The target is a DUF2087 domain-containing protein from Cohnella.

Target sequence: MNKFEERFPVTDRERSDLIQRFFPKGPDGPLSHIPKKEKRKLVVLRHLADTFEPGKRYTEKEVNEALKARFEDHATLRRNLIDYRFMDREPNGSHYWLRTTDAAERGEPERG

The site spans helices and adjoining loops, and the binder is a nanobody (VHH).

Starting design: QVQLQESGGGLVQPGGSLRLSCAASGSISSLNTMGWYRQDPGKGRELVALITKREYAFYAGSVKGRFTISRDNAKNTVYLEMSSLKPEDTAVYYCNARRIRVGAGDLDFWGQGTQVTVSS

Modelled complex:
């Protein structure tokens, strides 16, 4: 759970109901629309983010193709996944990956 | 290299109940969504119920309130509790497991099916 999700707690039943509402043809099918309310948007974005594998790097083309299968405005979905910290990318946009923890976002420096 | 084994099908009277089970084996670590589809002869497969790895359940409208899907992630087994069965629920029920791989395409794995017949 990332820092945005912590602000909007959601029960498992509520999450399941929201995902079924916004993915009416099944959890792996098309998104009906991008929710306007932030709580609902975060549920949708987490669900979409779960289709990416932890530790794997993707090109922008691969991300776009995966998101185009879900919604025609894939650019907005891709931007939201980055802005809400479900995914990260290189500054030049060459590669994207799933964020797996929110602890580093709280300002702790990580040195390799 | 994923194998799905269904069980629990059979003949039941209208209003009756059945429980279907599907156990996954093989290279199962990357499986995500599992569930059930059903098929009449000569038609495509119809979604019945799906459950995600996070255990969020999804139902077709025709079965919502009558069927309950669940999964045991430790056993990689999905269950379908069917109650208040109607003749229109008669079909071959297929277990499905989906592996989602962005960049390499998604894969579906299917069981061989189990017959459910609802008849007087």
């Amino acid at each position: 759970m990332n820092k945005f999700e912590e602000r909007f707690p959601v029960t498992d039943r509520e999450r399941s109901d929201l995902i079924q509402r916004f993915f009416p043809k099944g959890p792996d099918g098309p998104l009906s629309h991008i929710p306007k309310k932030e709580k609902r948007k975060l549920v949708v974005l987490r669900h979409l983010a779960d289709t990416f594998e932890p530790g794997k790097r993707y090109t922008e083309k691969e991300v776009n193709e995966a998101l185009k299968a879900r919604f025609e405005d894939h650019a907005t979905l891709r931007r939201n996944l980055i802005d809400y910290r479900f995914m990260d990318r290189e500054p030049n946009g060459s590669h994207y990956w799933l964020r797996t923890t929110d602890a580093a976002e709280r300002g702790e420096p990580e040195r390799g | 290299q994923v194998q799905l084994q269904e069980s629990g099908g059979g003949l039941v009277q209208p209003g009756g109940s059945l429980r279907l089970s599907c156990a996954a084996s093989g290279s199962i670590s990357s499986l995500n969504t599992m569930g059930w589809y059903r098929q009449d002869p000569g038609k495509g497969r119809e979604l019945v119920a799906l459950i995600t790895k996070r255990e969020y359940a999804f139902y077709a409208g025709s079965v919502k309130g009558r069927f309950t899907i669940s999964r045991d992630n430790a056993k990689n087994t999905v269950y379908l509790e069917m109650s208040s069965l109607k003749p229109e629920d008669t079909a071959v029920y297929y277990c499905n497991a989906r592996r989602i791989r962005v960049g390499a395409g998604d894969l579906d794995f299917w069981g061989q099916g189990t017959q459910v017949t609802v008849s007087s």

On the target, R15, S16, I19 and Q20 form a helical surface leading into the F23–D28 loop, while D50, T51, F52, Y58, E62 and A66 make up much of the rest of the site. Numbering is sequential along each chain and follows no antibody scheme. All structures and binding effects here are computed, and none has been measured. Each design makes substitutions in the parent, the best binder so far.

## Design 1

R99->K changes a CDR3 residue that has no lasting contact with the target. Compared with the parent, it is predicted to enhance affinity, and it is carried forward. The lysine makes no steady contact in this model either, so the contacts do not explain the gain.

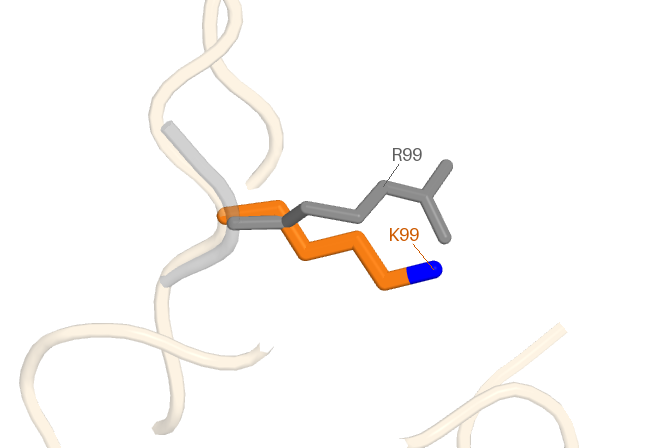
R99->K, with the old side chain gray and the new one orange; target residues, blue in other close-ups, are too distant to appear. The close-ups each come from a single predicted structure, whose polar contacts are dashed; some don't hold up in repeat predictions, and the text doesn't count them.

## Design 2

Y56->Q and F58->L in CDR2 accompany G103->Y in CDR3. In the parent, Y56 lies against target R15 and S16, F58 rests on target Q20 and P27, and G103 grazes target E62. Put simply, the binder is expected to stick far less tightly. It has no reliable modelled pose. Losing two aromatic rings may matter, but so may the bulk added at 103.

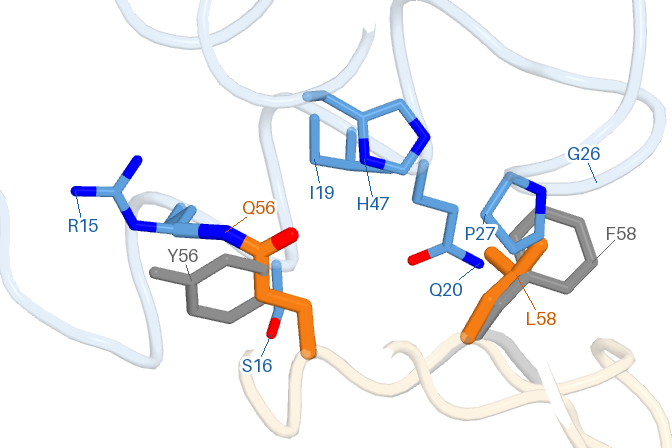
F58->L and Y56->Q with target R15, S16, Q20 and P27.

## Design 3

Y56->E, A57->Q and R98->N are combined. Y56 hydrogen-bonds to target R15, neighboring A57 brushes target S16 and Q20, and R98 in CDR3 forms a salt bridge with target D28. The variant is predicted to be affinity-lowering.

E56 pairs with target R15, and Q57 makes a backbone hydrogen bond with target S16. However, N98 offers target D28 only a hydrogen bond, and packing on target D50 and E62 is lost. These losses may outweigh the gains.

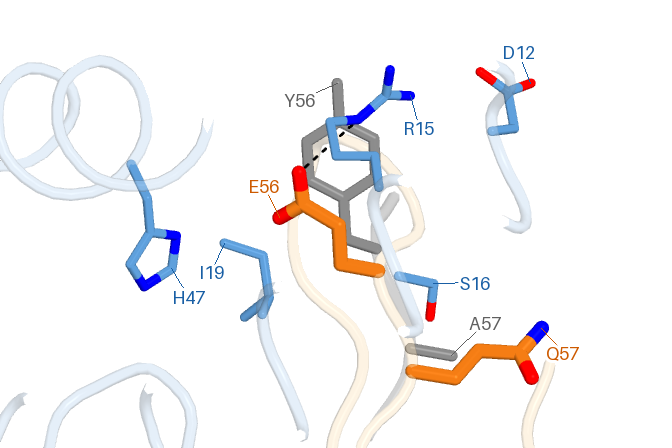
Y56->E and A57->Q with target R15, S16 and I19.

## Design 4

F58->W comes with R98->G and D106->S in CDR3. F58 touches target Q20 and P27, R98 pairs with target D28, and D106 has no regular partner. Together they are predicted to reduce affinity sharply. W58 spreads along target P24–P27, but G98 loses hold of target D28. That loss is a plausible cause, though it is not tested alone.

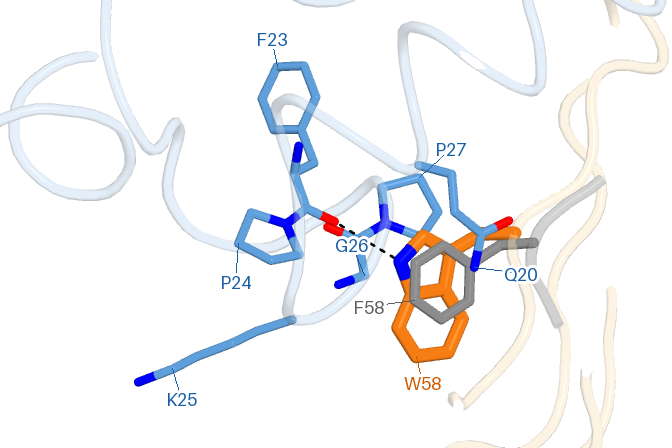
F58->W with target Q20 and F23–P27.

## Design 5

T52->E replaces a CDR2 threonine that sits against target P27. In the prediction, this makes the binder stick much less tightly. No dependable pose emerges. A long, charged side chain probably fits poorly where a small one meets the nonpolar proline ring.

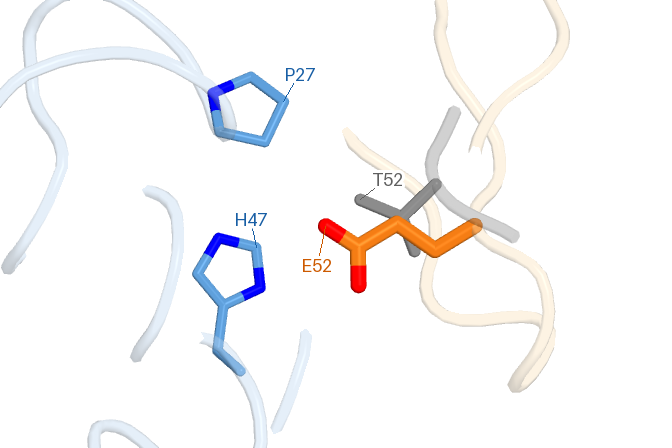
T52->E with target P27 and H47.

## Design 6

Y56->D removes the tyrosine that hydrogen-bonds to target R15 and leans on both it and S16. The variant is computed to be affinity-enhancing and becomes the parent.

D56 keeps both neighbors and forms a salt bridge with target R15. Binder R54 gains a backbone hydrogen bond to the same arginine, while binder Y59 loses one to target Q20. A short acid facing a positive charge likely accounts for the improvement.

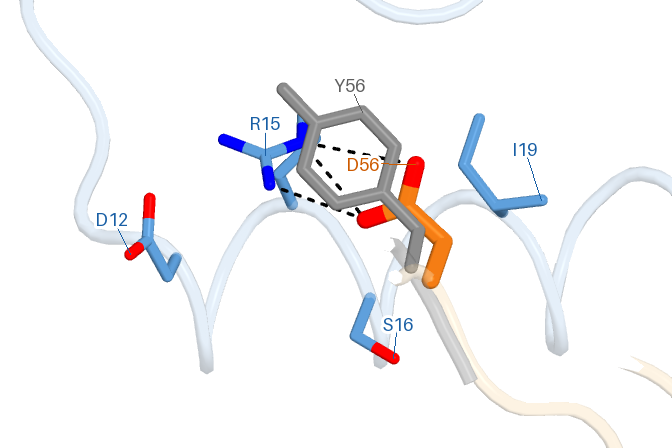
Y56->D with target D12, R15, S16 and I19.

## Design 7

D56->S, F58->N and V102->Y alter three patches. D56 pairs with target R15, F58 now covers target Q20 and P24–P27, and V102 in CDR3 nestles among target F52, Y58, E62 and A66. Relative to the parent, predicted affinity falls steeply. The binder cannot be placed with confidence, so lost charge, lost ring packing and crowding at 102 are only candidate explanations.

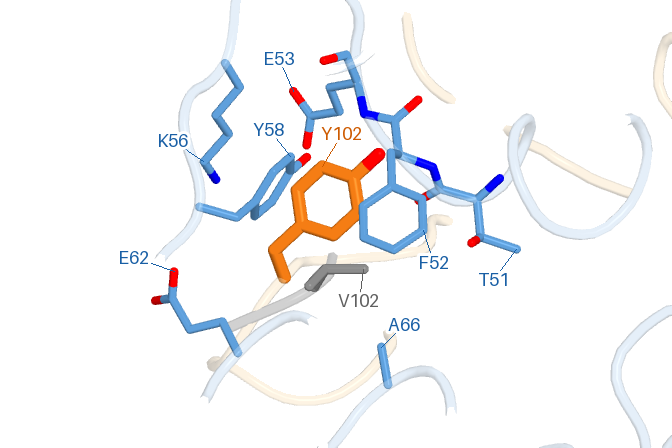
V102->Y, overlaid on the parent's pose, with target F52, Y58, E62 and A66.

## Design 8

This design carries A57->G, F58->Y and I100->G. A57 has a backbone hydrogen bond with target S16, F58 lies along target P24–P27, and I100 in CDR3 contacts target T51. Put simply, the modelled binder holds on far more weakly. The new tyrosine hydrogen-bonds to the backbone of target P24, but both glycines only skim the target. Reduced packing and floppier loops may be responsible.

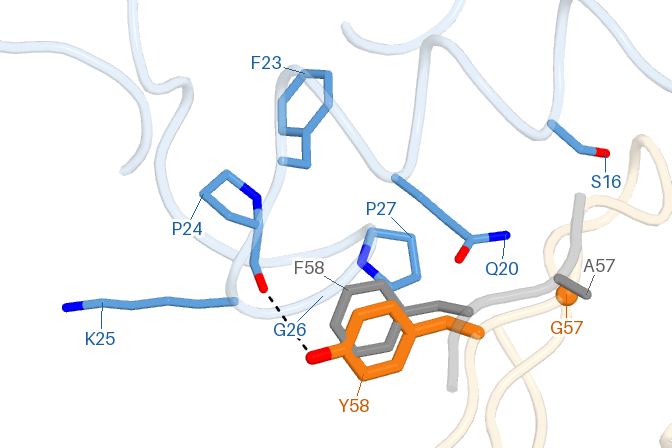
F58->Y and A57->G with target S16, Q20 and F23–P27.

## Design 9

F58->W, on its own, enlarges the ring lying on target Q20 and P24–P27. The variant is predicted to be roughly affinity-preserving, and the parent stays.

W58 adds a hydrogen bond to the backbone of target F23, and binder Y59 regains its bond to target Q20, without clear benefit. The loop seems to accept either ring, which points to the CDR3 substitutions as the trouble in design 4.

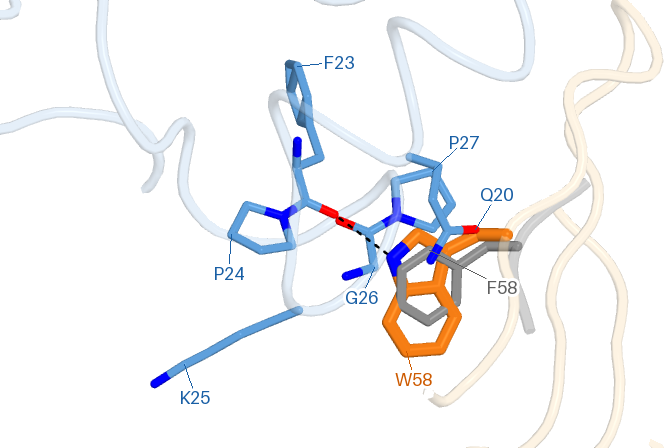
F58->W beside target Q20 and F23–P27.

## Design 10

A57->Y puts a large ring on a residue whose backbone hydrogen-bonds to target S16. It is predicted to reduce affinity greatly. Y57 presses on target S16 and hydrogen-bonds to target R13, but the backbone bond disappears, as does binder V102's contact with target E62. The ring may nudge the whole binder out of position.

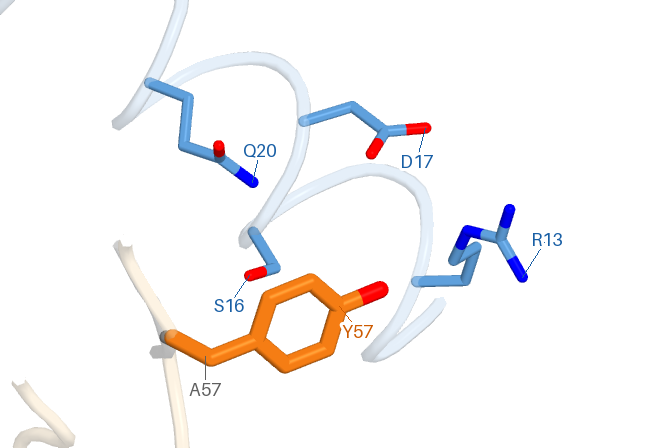
A57->Y with target R13, S16, D17 and Q20.

## Design 11

D56->Y joins I100->S and G103->L. The old residues respectively pair with target R15, rest on target T51 and graze target E62. The resulting binder is expected to stick much less tightly.

S100 hydrogen-bonds to the backbone of target T51 and L103 reaches target A66, but Y56 cannot keep the salt bridge to target R15. Undoing design 6 probably explains part of the drop.

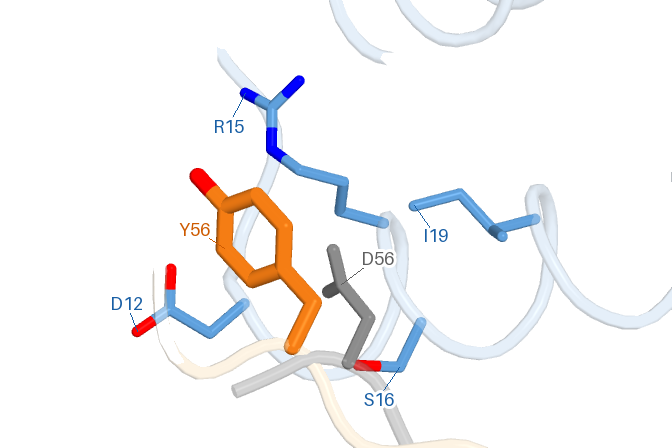
D56->Y with target D12, R15, S16 and I19.

## Design 12

D56->N, F58->W and R98->K change the partners of target R15, P24–P27 and D28, respectively. The variant is modelled as strongly affinity-lowering. Neutral N56 still packs but forms no salt bridge, and K98 hardly reaches target D28 despite its positive charge. Since W58 alone is tolerated, the other two substitutions are the likelier causes.

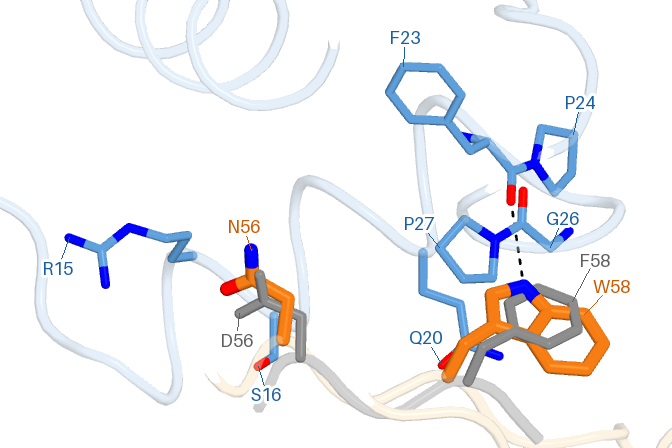
F58->W and D56->N with target R15, S16, Q20 and P27.

## Design 13

D56->T, F58->H and I100->P replace residues that contact target R15, P24–P27 and T51, respectively. Compared with the parent, they are predicted to reduce affinity by a wide margin.

T56 hydrogen-bonds to target S16 but lacks the salt bridge, and H58 covers only target G26 and P27. P100 still touches target T51, while binder R98 stops packing against target D28. Several losses probably add up.

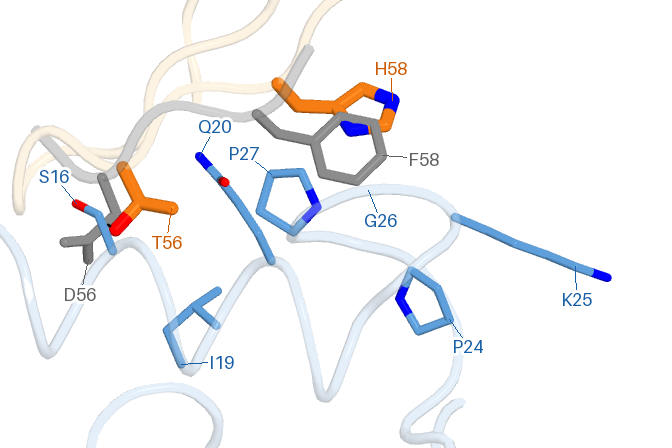
F58->H and D56->T with target S16, I19, G26 and P27.

## Design 14

T33->P in CDR1 comes with A57->S and V102->R. T33 hydrogen-bonds to target D28, A57's backbone bonds to target S16, and V102 sits among target F52, Y58, E62 and A66. In short, the binder's predicted grip is far weaker. No trustworthy pose is found. Proline lacks threonine's hydroxyl and arginine may be too large for the valine's niche, but the effects cannot be separated.

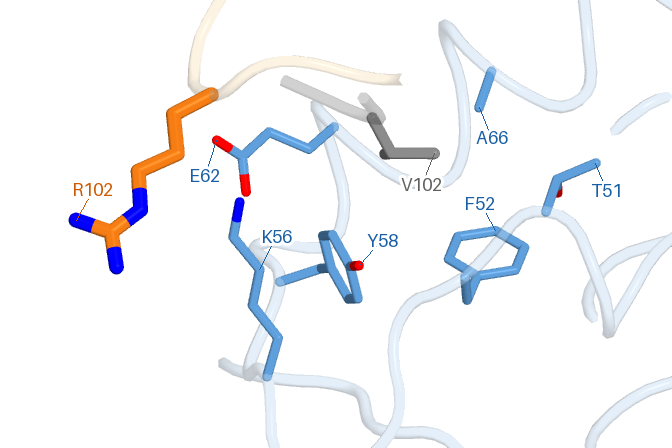
V102->R, overlaid on the parent's pose, with target F52, Y58, E62 and A66.

## Design 15

A57->P and F58->W are combined with G105->P in CDR3. A57 bonds through its backbone to target S16, F58 covers target Q20 and P24–P27, and G105 has no stable contact. The variant is predicted to be affinity-enhancing and becomes the parent.

P57 rests on target S16, W58 adds target I19 and the backbone of target F23, and P105 has no steady partner. Binder T33 and K53 gain packing, though R98 loses its salt bridge. W58 alone made little difference, so the prolines may help by stiffening their loops, possibly in concert with it.

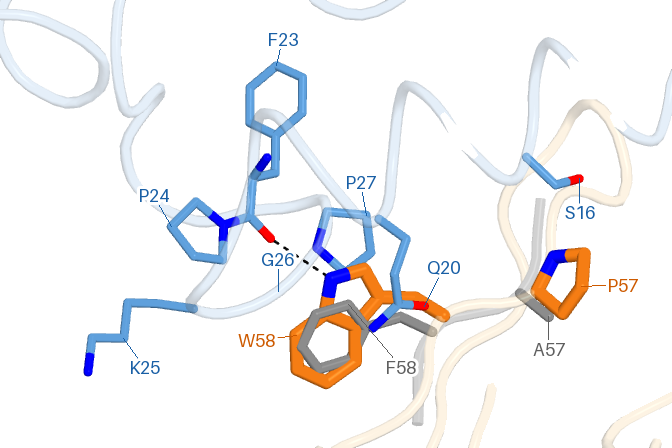
F58->W and A57->P with target S16, Q20 and F23–P27.

## Design 16

P57->L replaces the proline resting on target S16. It is predicted to leave affinity about unchanged, so the parent is kept. L57 restores the backbone hydrogen bond to target S16, and binder R98 again forms its salt bridge with target D28. These may offset any lost rigidity, and proline itself appears dispensable here.

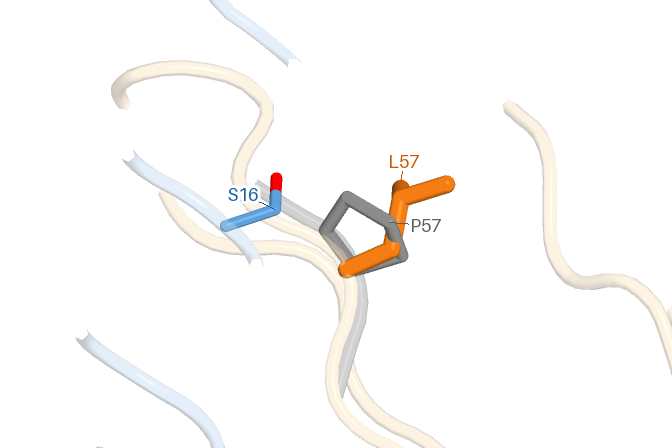
P57->L with target S16.

## Overall best

Design 15 is the best, with predicted binding far better than that of the start. It carries Y56->D, A57->P, F58->W, R99->K and G105->P. In its modelled complex, binder K99 forms a salt bridge with target E53, a contact not seen when that substitution was introduced.

Final sequence: QVQLQESGGGLVQPGGSLRLSCAASGSISSLNTMGWYRQDPGKGRELVALITKREDPWYAGSVKGRFTISRDNAKNTVYLEMSSLKPEDTAVYYCNARKIRVGAPDLDFWGQGTQVTVSS

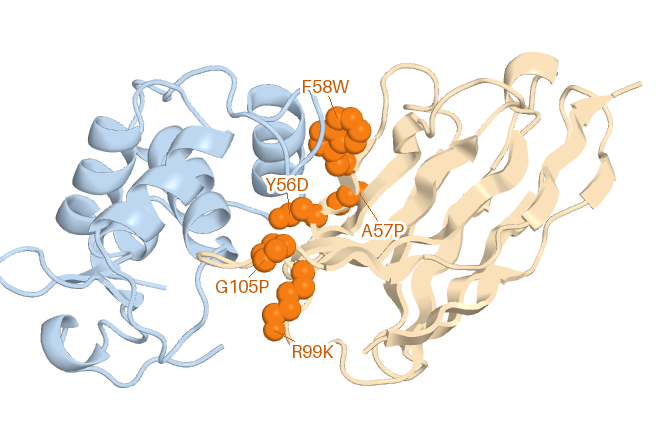
The whole final complex, with the target pale blue, the binder pale orange and side chains that differ from the start as orange spheres.

## What the target wants

In the binder's CDR2, the predictions favor aspartate at 56, facing target R15, and phenylalanine or tryptophan at 58, lying along target P24–P27. They favor keeping the small T52 against target P27. Position 57 accommodates alanine, proline or leucine.

Elsewhere, the best designs keep binder T33 and R98 against target D28, I100 on target T51, and the compact, hydrophobic V102 among target F52, Y58, E62 and A66. This evidence is less direct, because these positions change only alongside others.

The clearest things to avoid are glutamate at binder position 52 and tyrosine at 57. Combinations that remove the acid at 56, shrink the ring at 58, replace R98 or I100, or enlarge V102 are also predicted to bind more weakly, even when they add new hydrogen bonds.